A minibinder for a mycobacterial glyoxalase family protein

The target, a glyoxalase/bleomycin resistance/dioxygenase family protein from Mycobacteriaceae, has the sequence: MVLYVPTALLDATAAFYAALLDVEPVTEKHSGGPMHYSVSSGLTGLTIECYPAGDRPATRTRLSFRGTTVRETVARLIAVDVEVKQTGKYRWEALDPAGNTVVLGGSTSYDRLTAPSGLTWADGHPPTRK

The starting design is a 74-residue minibinder: GIPFPFNINPEAIAPEIPLEVEQEFPDGSRARAVRDAKRDRDSDGSYYVDVVYIRTDANGRVLERVTQRVRIRR

The site centres on two target strands. The binder's first strand and following loop run along target residues Gly42 to Thr47, and its second strand pairs with target Thr61 to Arg66. Other binder strands reach a target helix bearing Tyr110 and Leu113. All structures and effects on binding described here come from a predictive model, with no laboratory measurement behind them. Each round alters the incumbent, the best design so far, and is judged against it.

Round 1 makes the change V21T, and predicted affinity is much lower. Binder Val21, in the second strand, rests against target Phe65, whereas the variant has no reliable bound structure. Threonine has nearly the shape of valine but trades a methyl for a hydroxyl, so the likely cost is a polar group in a nonpolar contact.

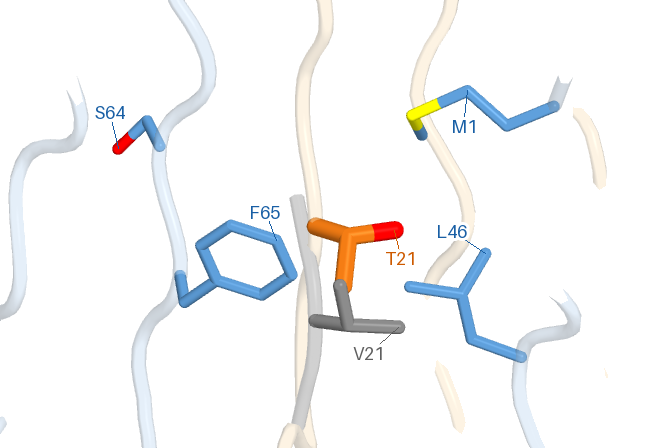
V21T is shown near target Met1, Leu46, Ser64 and Phe65, with the old side chain gray, the new one orange and target residues blue. Dashes in these pictures mark polar contacts in a single prediction; a bond that most other predictions lack is treated as absent in the text.

Round 2 combines I8H, E24W and F25A, with a negative predicted effect. Binder Ile8 lies against target Leu46, Glu24 bonds through its backbone to target Thr61 and Arg62, and Phe25 has no lasting contact. The variant's placement is uncertain. Histidine may suit the leucine poorly, but the changes cannot be separated.

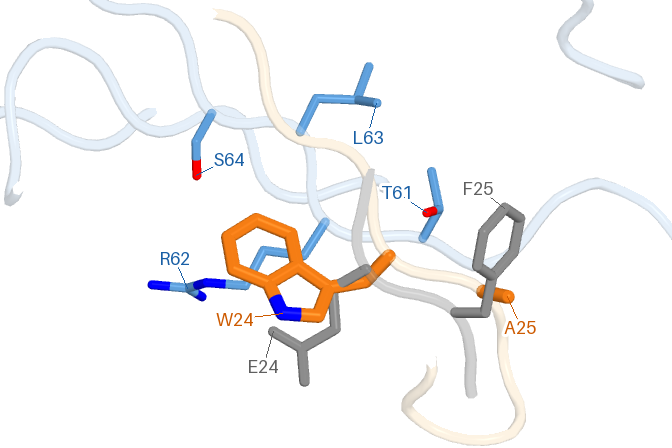
E24W and F25A are overlaid on the incumbent's pose beside target Thr61 to Ser64.

With Q23E, D36L and R69V in round 3, predicted affinity is far lower. Of the three binder residues, only Gln23 is firmly engaged, hydrogen bonding to target Thr61 and resting on Leu63. No dependable complex emerges. Glutamate lacks the amide's hydrogen bond donor and brings a charge near the leucine, which may contribute.

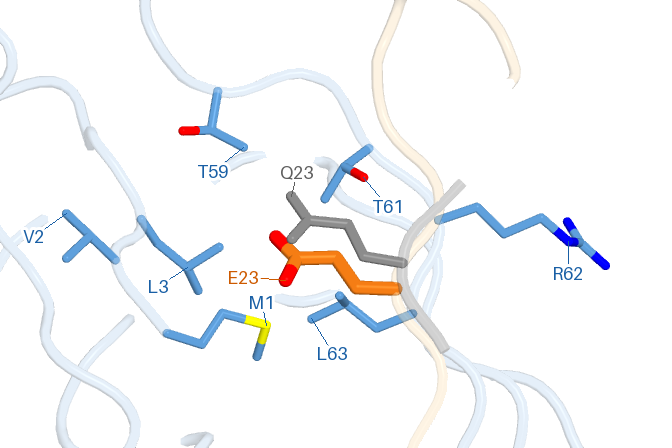
Q23E is overlaid on the incumbent's pose near target Met1, Thr61 and Leu63.

Round 4 tries A12V, E22R and Q23L, and the predicted effect is strongly negative. In the incumbent, binder Ala12 touches target Thr44 and Glu22 pairs with the backbone of target Ser64. The variant cannot be placed with confidence. Leucine gives up the side-chain bond to target Thr61, and the new arginine might be repelled by target Arg62 and Arg66.

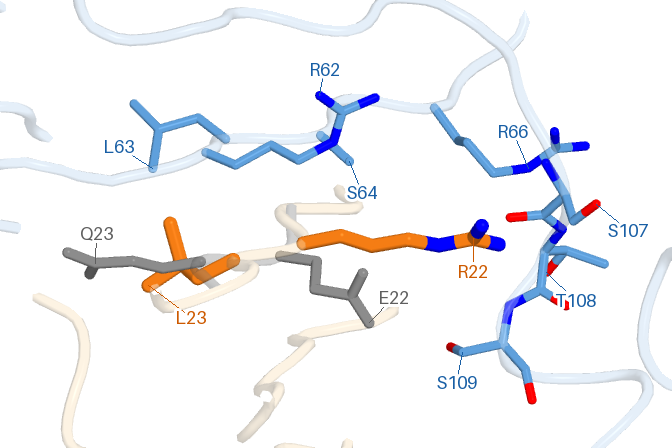
Q23L and E22R are overlaid on the incumbent's pose near target Arg62, Leu63, Ser64 and Arg66.

For A12N, I17F and V34D in round 5, predicted affinity is again much lower. Binder Ile17 has no stable target contact, but Ala12 meets target Thr44, and Val34, in the third strand, meets target Tyr110. The binding mode becomes uncertain. Aspartate is a plausible culprit, being a poor strand former and a poor partner for an aromatic face.

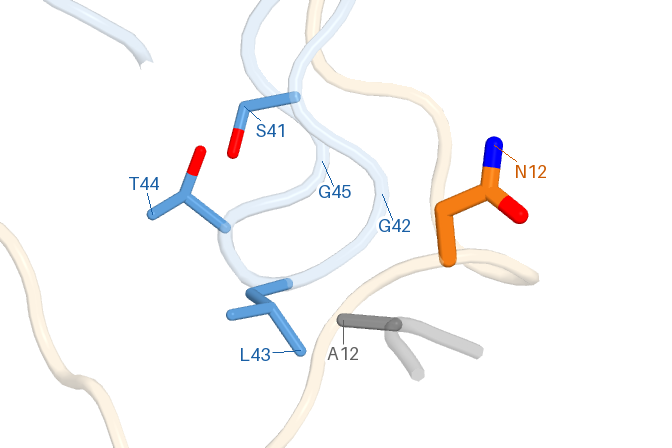
A12N is shown beside target Ser41 to Gly45.

Round 6 introduces P18I, R35V and K38A. The predicted effect is strongly positive, and this design becomes the incumbent. Binder Pro18 merely rested on target Thr68, whereas Ile18 hydrogen bonds to it through the backbone and nestles against target Trp121 and Pro127. Proline has no backbone NH, so replacing it plausibly extends the strand pairing while adding nonpolar contact.

Binder Val35 only grazes target Thr44, to which the arginine was bonded, and position 38 stays off the interface. The binder also shifts, bringing its Ile13 and Ile17 onto target Thr44 and releasing target Gly42. Position 18 offers the clearest explanation, though it is not tested alone.

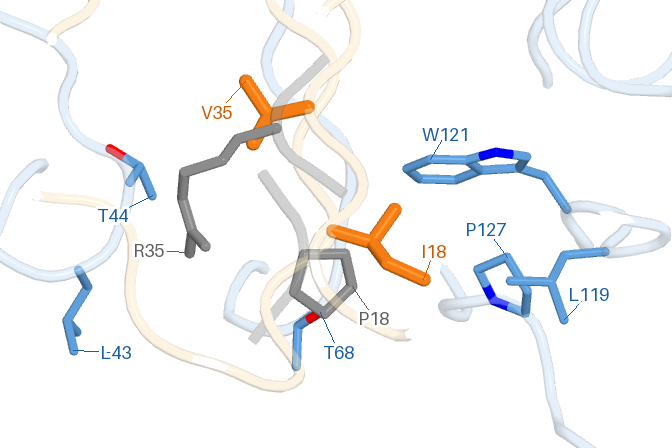
P18I and R35V are shown with target Thr44, Thr68, Trp121 and Pro127.

Round 7 brings I8V, N9E and R65K, and predicted affinity is far lower, with no trustworthy complex. Valine shortens the side chain facing target Leu46, and glutamate places a charge where binder Asn9 pairs with target Gly45. Lysine may fail to reproduce the bond from binder Arg65 to the backbone of target Leu113. Any of these could matter.

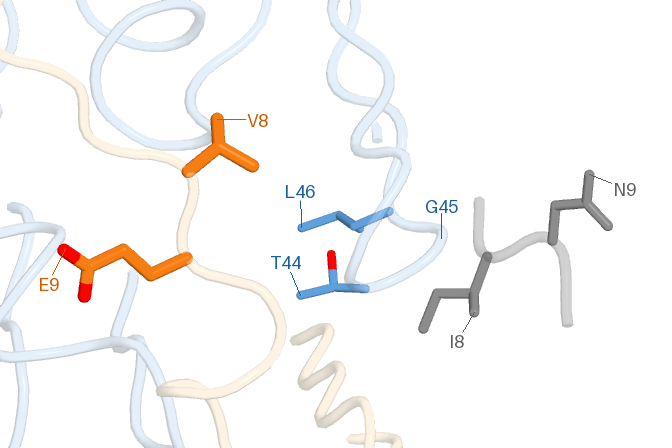
I8V and N9E are overlaid on the incumbent's pose beside target Thr44, Gly45 and Leu46.

In round 8, A12M, E20Q and V35A have a large negative predicted effect. Binder Glu20 forms a salt bridge and backbone pairing with target Arg66. Gln20 instead pairs with target Ser64, and binder Ile18 takes over Arg66: the strand has slipped two residues out of register. Binder Ile8 also leaves target Leu46, while positions 12 and 35 offer little contact before or after. The slip probably accounts for the loss, but its trigger is unclear.

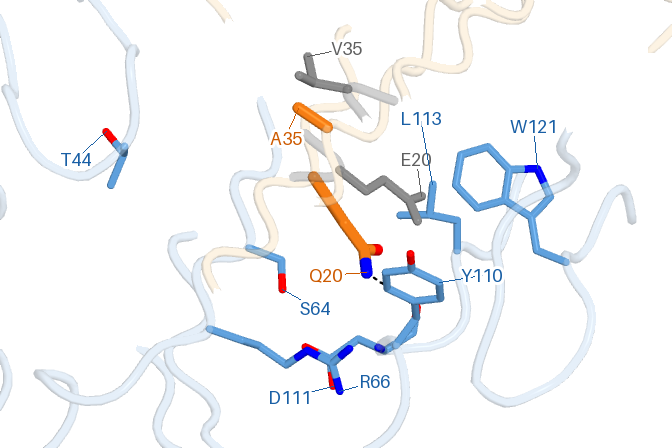
E20Q and V35A are shown with target Thr44, Ser64, Arg66 and Leu113.

The changes in round 9 are I13Y, E24N and R32Y, and predicted affinity is much lower. In the incumbent, binder Ile13 sits on target Thr44, Glu24 lies along target Arg62, and Arg32 hydrogen bonds to target Ser109. The variant's position is unresolved. Bulky rings may crowd these sites, and asparagine removes a charge that complements the arginine.

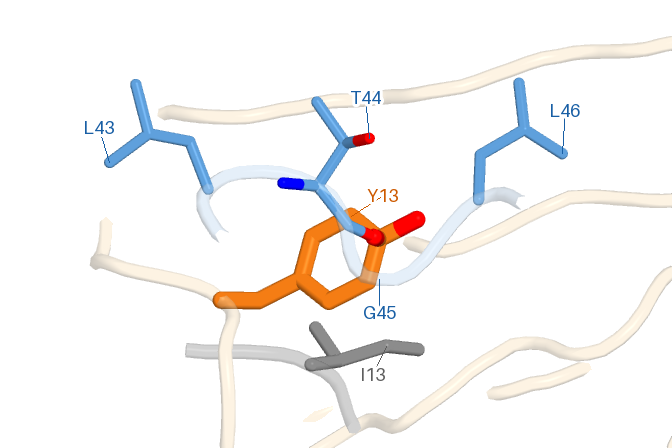
I13Y is shown beside target Leu43 to Leu46.

Round 10 tests I13V alone. Predicted affinity is higher, and the change is kept. Binder Val13 preserves the contact with target Thr44, and binder Ile17 now reaches target Thr68. One carbon fewer may let the loop settle more closely, although the contacts say little more.

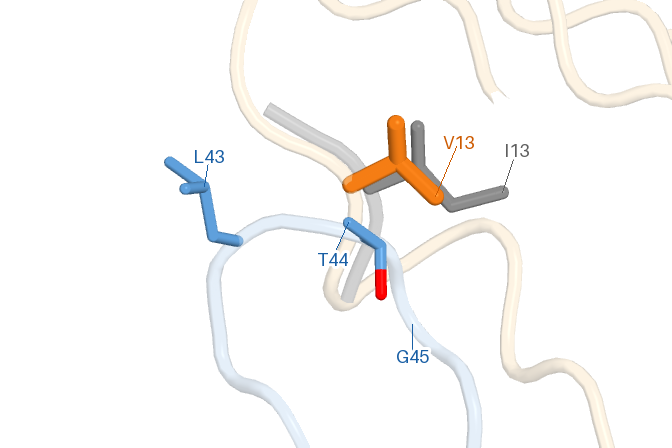
I13V is shown beside target Leu43, Thr44 and Gly45.

Round 11 applies A14I, E24Q and R65K, for a strongly negative predicted effect. Binder Ile14 keeps the alanine's contacts with target Leu43, and Lys65 loses a faint touch on target Leu113. Binder Gln24, however, pairs with target Arg60 instead of Arg62, reflecting the same two-residue slip. Perhaps the glutamate's charge helps set the register.

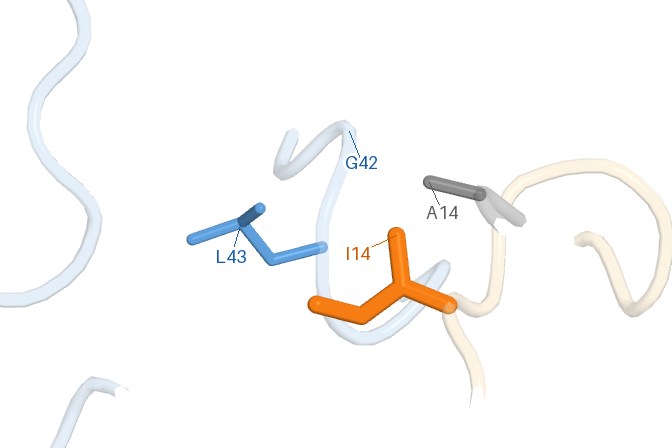
A14I is shown beside target Gly42 and Leu43.

With E20L, E22K and V62I in round 12, predicted affinity is far lower. The strand slips again, pairing binder Leu20 with target Ser64 and Lys22 with target Arg62, while binder Ile18 loses its bond to target Thr68. Binder position 62 stays clear of the target. Removing two acids and adding a base may be too much for a target strand rich in arginine.

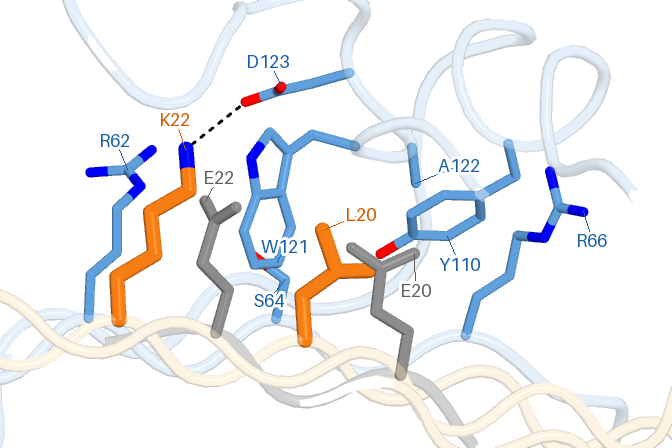
E20L and E22K are shown with target Arg62, Ser64, Arg66 and Tyr110.

Round 13 makes N9A, E20K and E22R, and the predicted effect is strongly negative. No reliable binding mode remains. Both binder glutamates become positive beside target Arg62 and Arg66, so repulsion is a reasonable inference. Alanine could in principle keep the backbone bond to target Gly45, but its part is unknown.

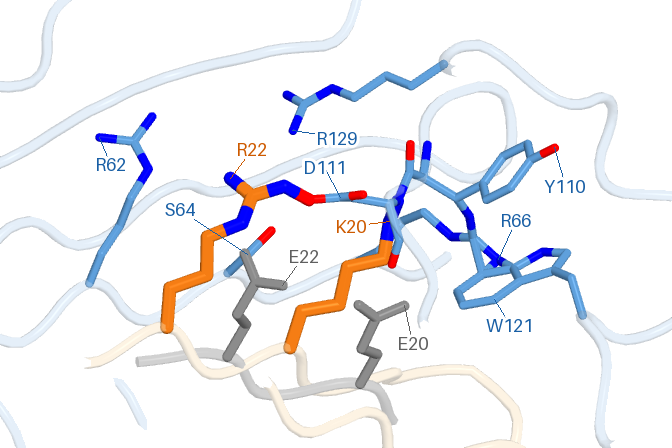
E20K and E22R are shown with target Arg62, Ser64 and Arg66.

P5Q, E20L and R32L follow in round 14. Predicted affinity is higher, giving a new incumbent. Binder Gln5 retains the backbone bond to target Met1. Binder Leu20 gives up the salt bridge but stays paired with target Arg66 and leans on Trp121. Binder Leu32 settles onto target Leu113, which the arginine only brushed, while binder Val34 leaves target Tyr110.

Nonpolar contact probably repays the lost charge pair. The salt bridge is thus dispensable in this setting, and E20L alone is unlikely to explain the slip in round 12, where binder Glu22 was also replaced.

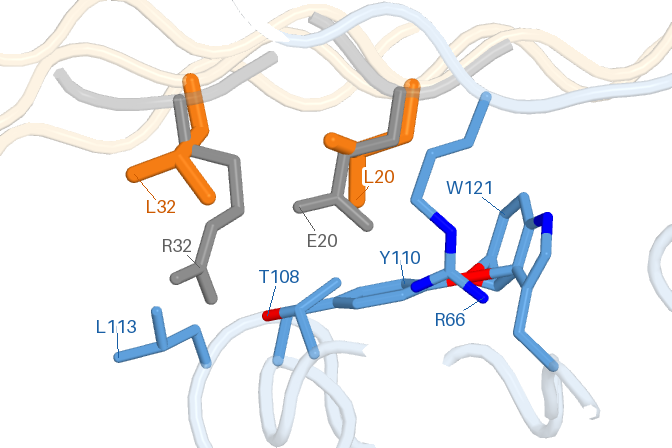
E20L and R32L are shown with target Arg66, Tyr110, Leu113 and Trp121.

Round 15 combines E22A, Q23L and I54S, and the predicted effect is negative. Binder Ala22 still pairs with target Ser64. Binder Leu23 gains contact with target Met1 but forfeits the hydrogen bond to Thr61, and binder Ser54 loses the isoleucine's hold on target Leu113. These losses, with the missing acid, may outweigh the added contact.

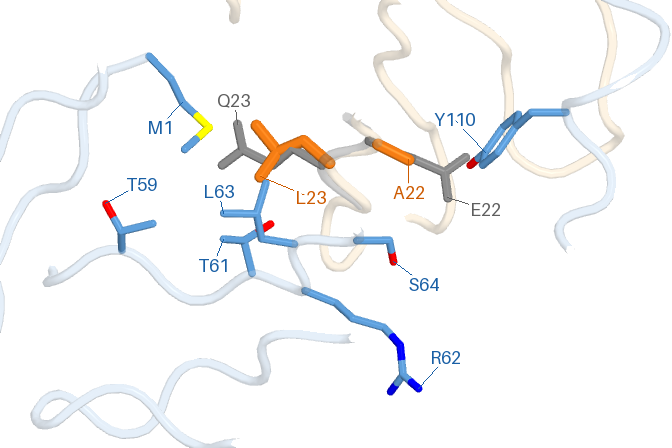
Q23L and E22A are shown with target Met1 and Thr61 to Ser64.

Round 16 makes the single change I8F, and predicted affinity is much lower. Binder Ile8 fits against target Leu46, whereas the phenylalanine variant has no convincing placement. Since histidine and valine also appear here in losing designs, the site seems to need isoleucine's size and shape as well as its nonpolar character.

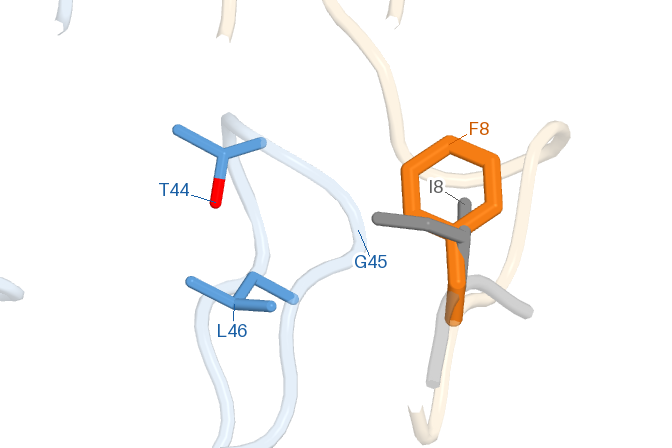
I8F is shown beside target Thr44, Gly45 and Leu46.

The best design overall is that of round 14, carrying P5Q, I13V, P18I, E20L, R32L, R35V and K38A. Its modelled interface is confident and its predicted affinity far higher than at the start. Its sequence is: GIPFQFNINPEAVAPEIILLVEQEFPDGSRALAVVDAARDRDSDGSYYVDVVYIRTDANGRVLERVTQRVRIRR

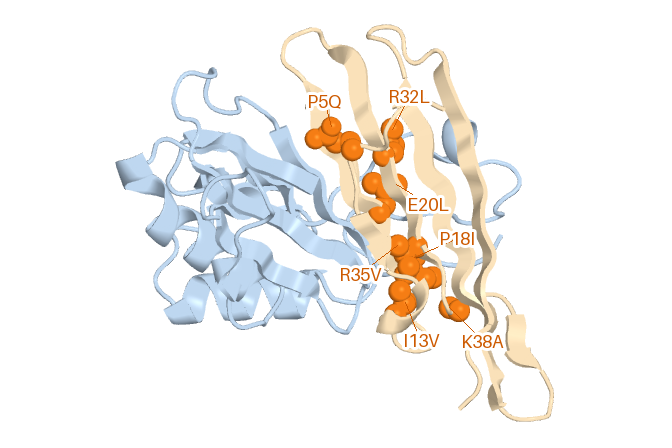
The final complex shows the target in pale blue and the binder in pale orange, with changed side chains as orange spheres.

For this target, the predictions favor backbone pairing held in register: binder residues 7, 9 and 14 along target Thr47, Gly45 and Leu43, and binder residues 18, 20, 22 and 24 along target Thr68, Arg66, Ser64 and Arg62. Single changes support binder Ile8 against target Leu46, a nonpolar Val21 against target Phe65, and a compact Val13 on target Thr44.

Less directly, they favor aliphatic side chains at binder positions 18 and 20 against target Trp121, and at 32 and 54 against target Leu113. They also favor keeping binder Gln23 for its bond to target Thr61, and Glu22 and Glu24 near the target's arginines. They argue against proline at binder position 18, a ring at 8, a hydroxyl at 21, and positive charge at 20 or 22.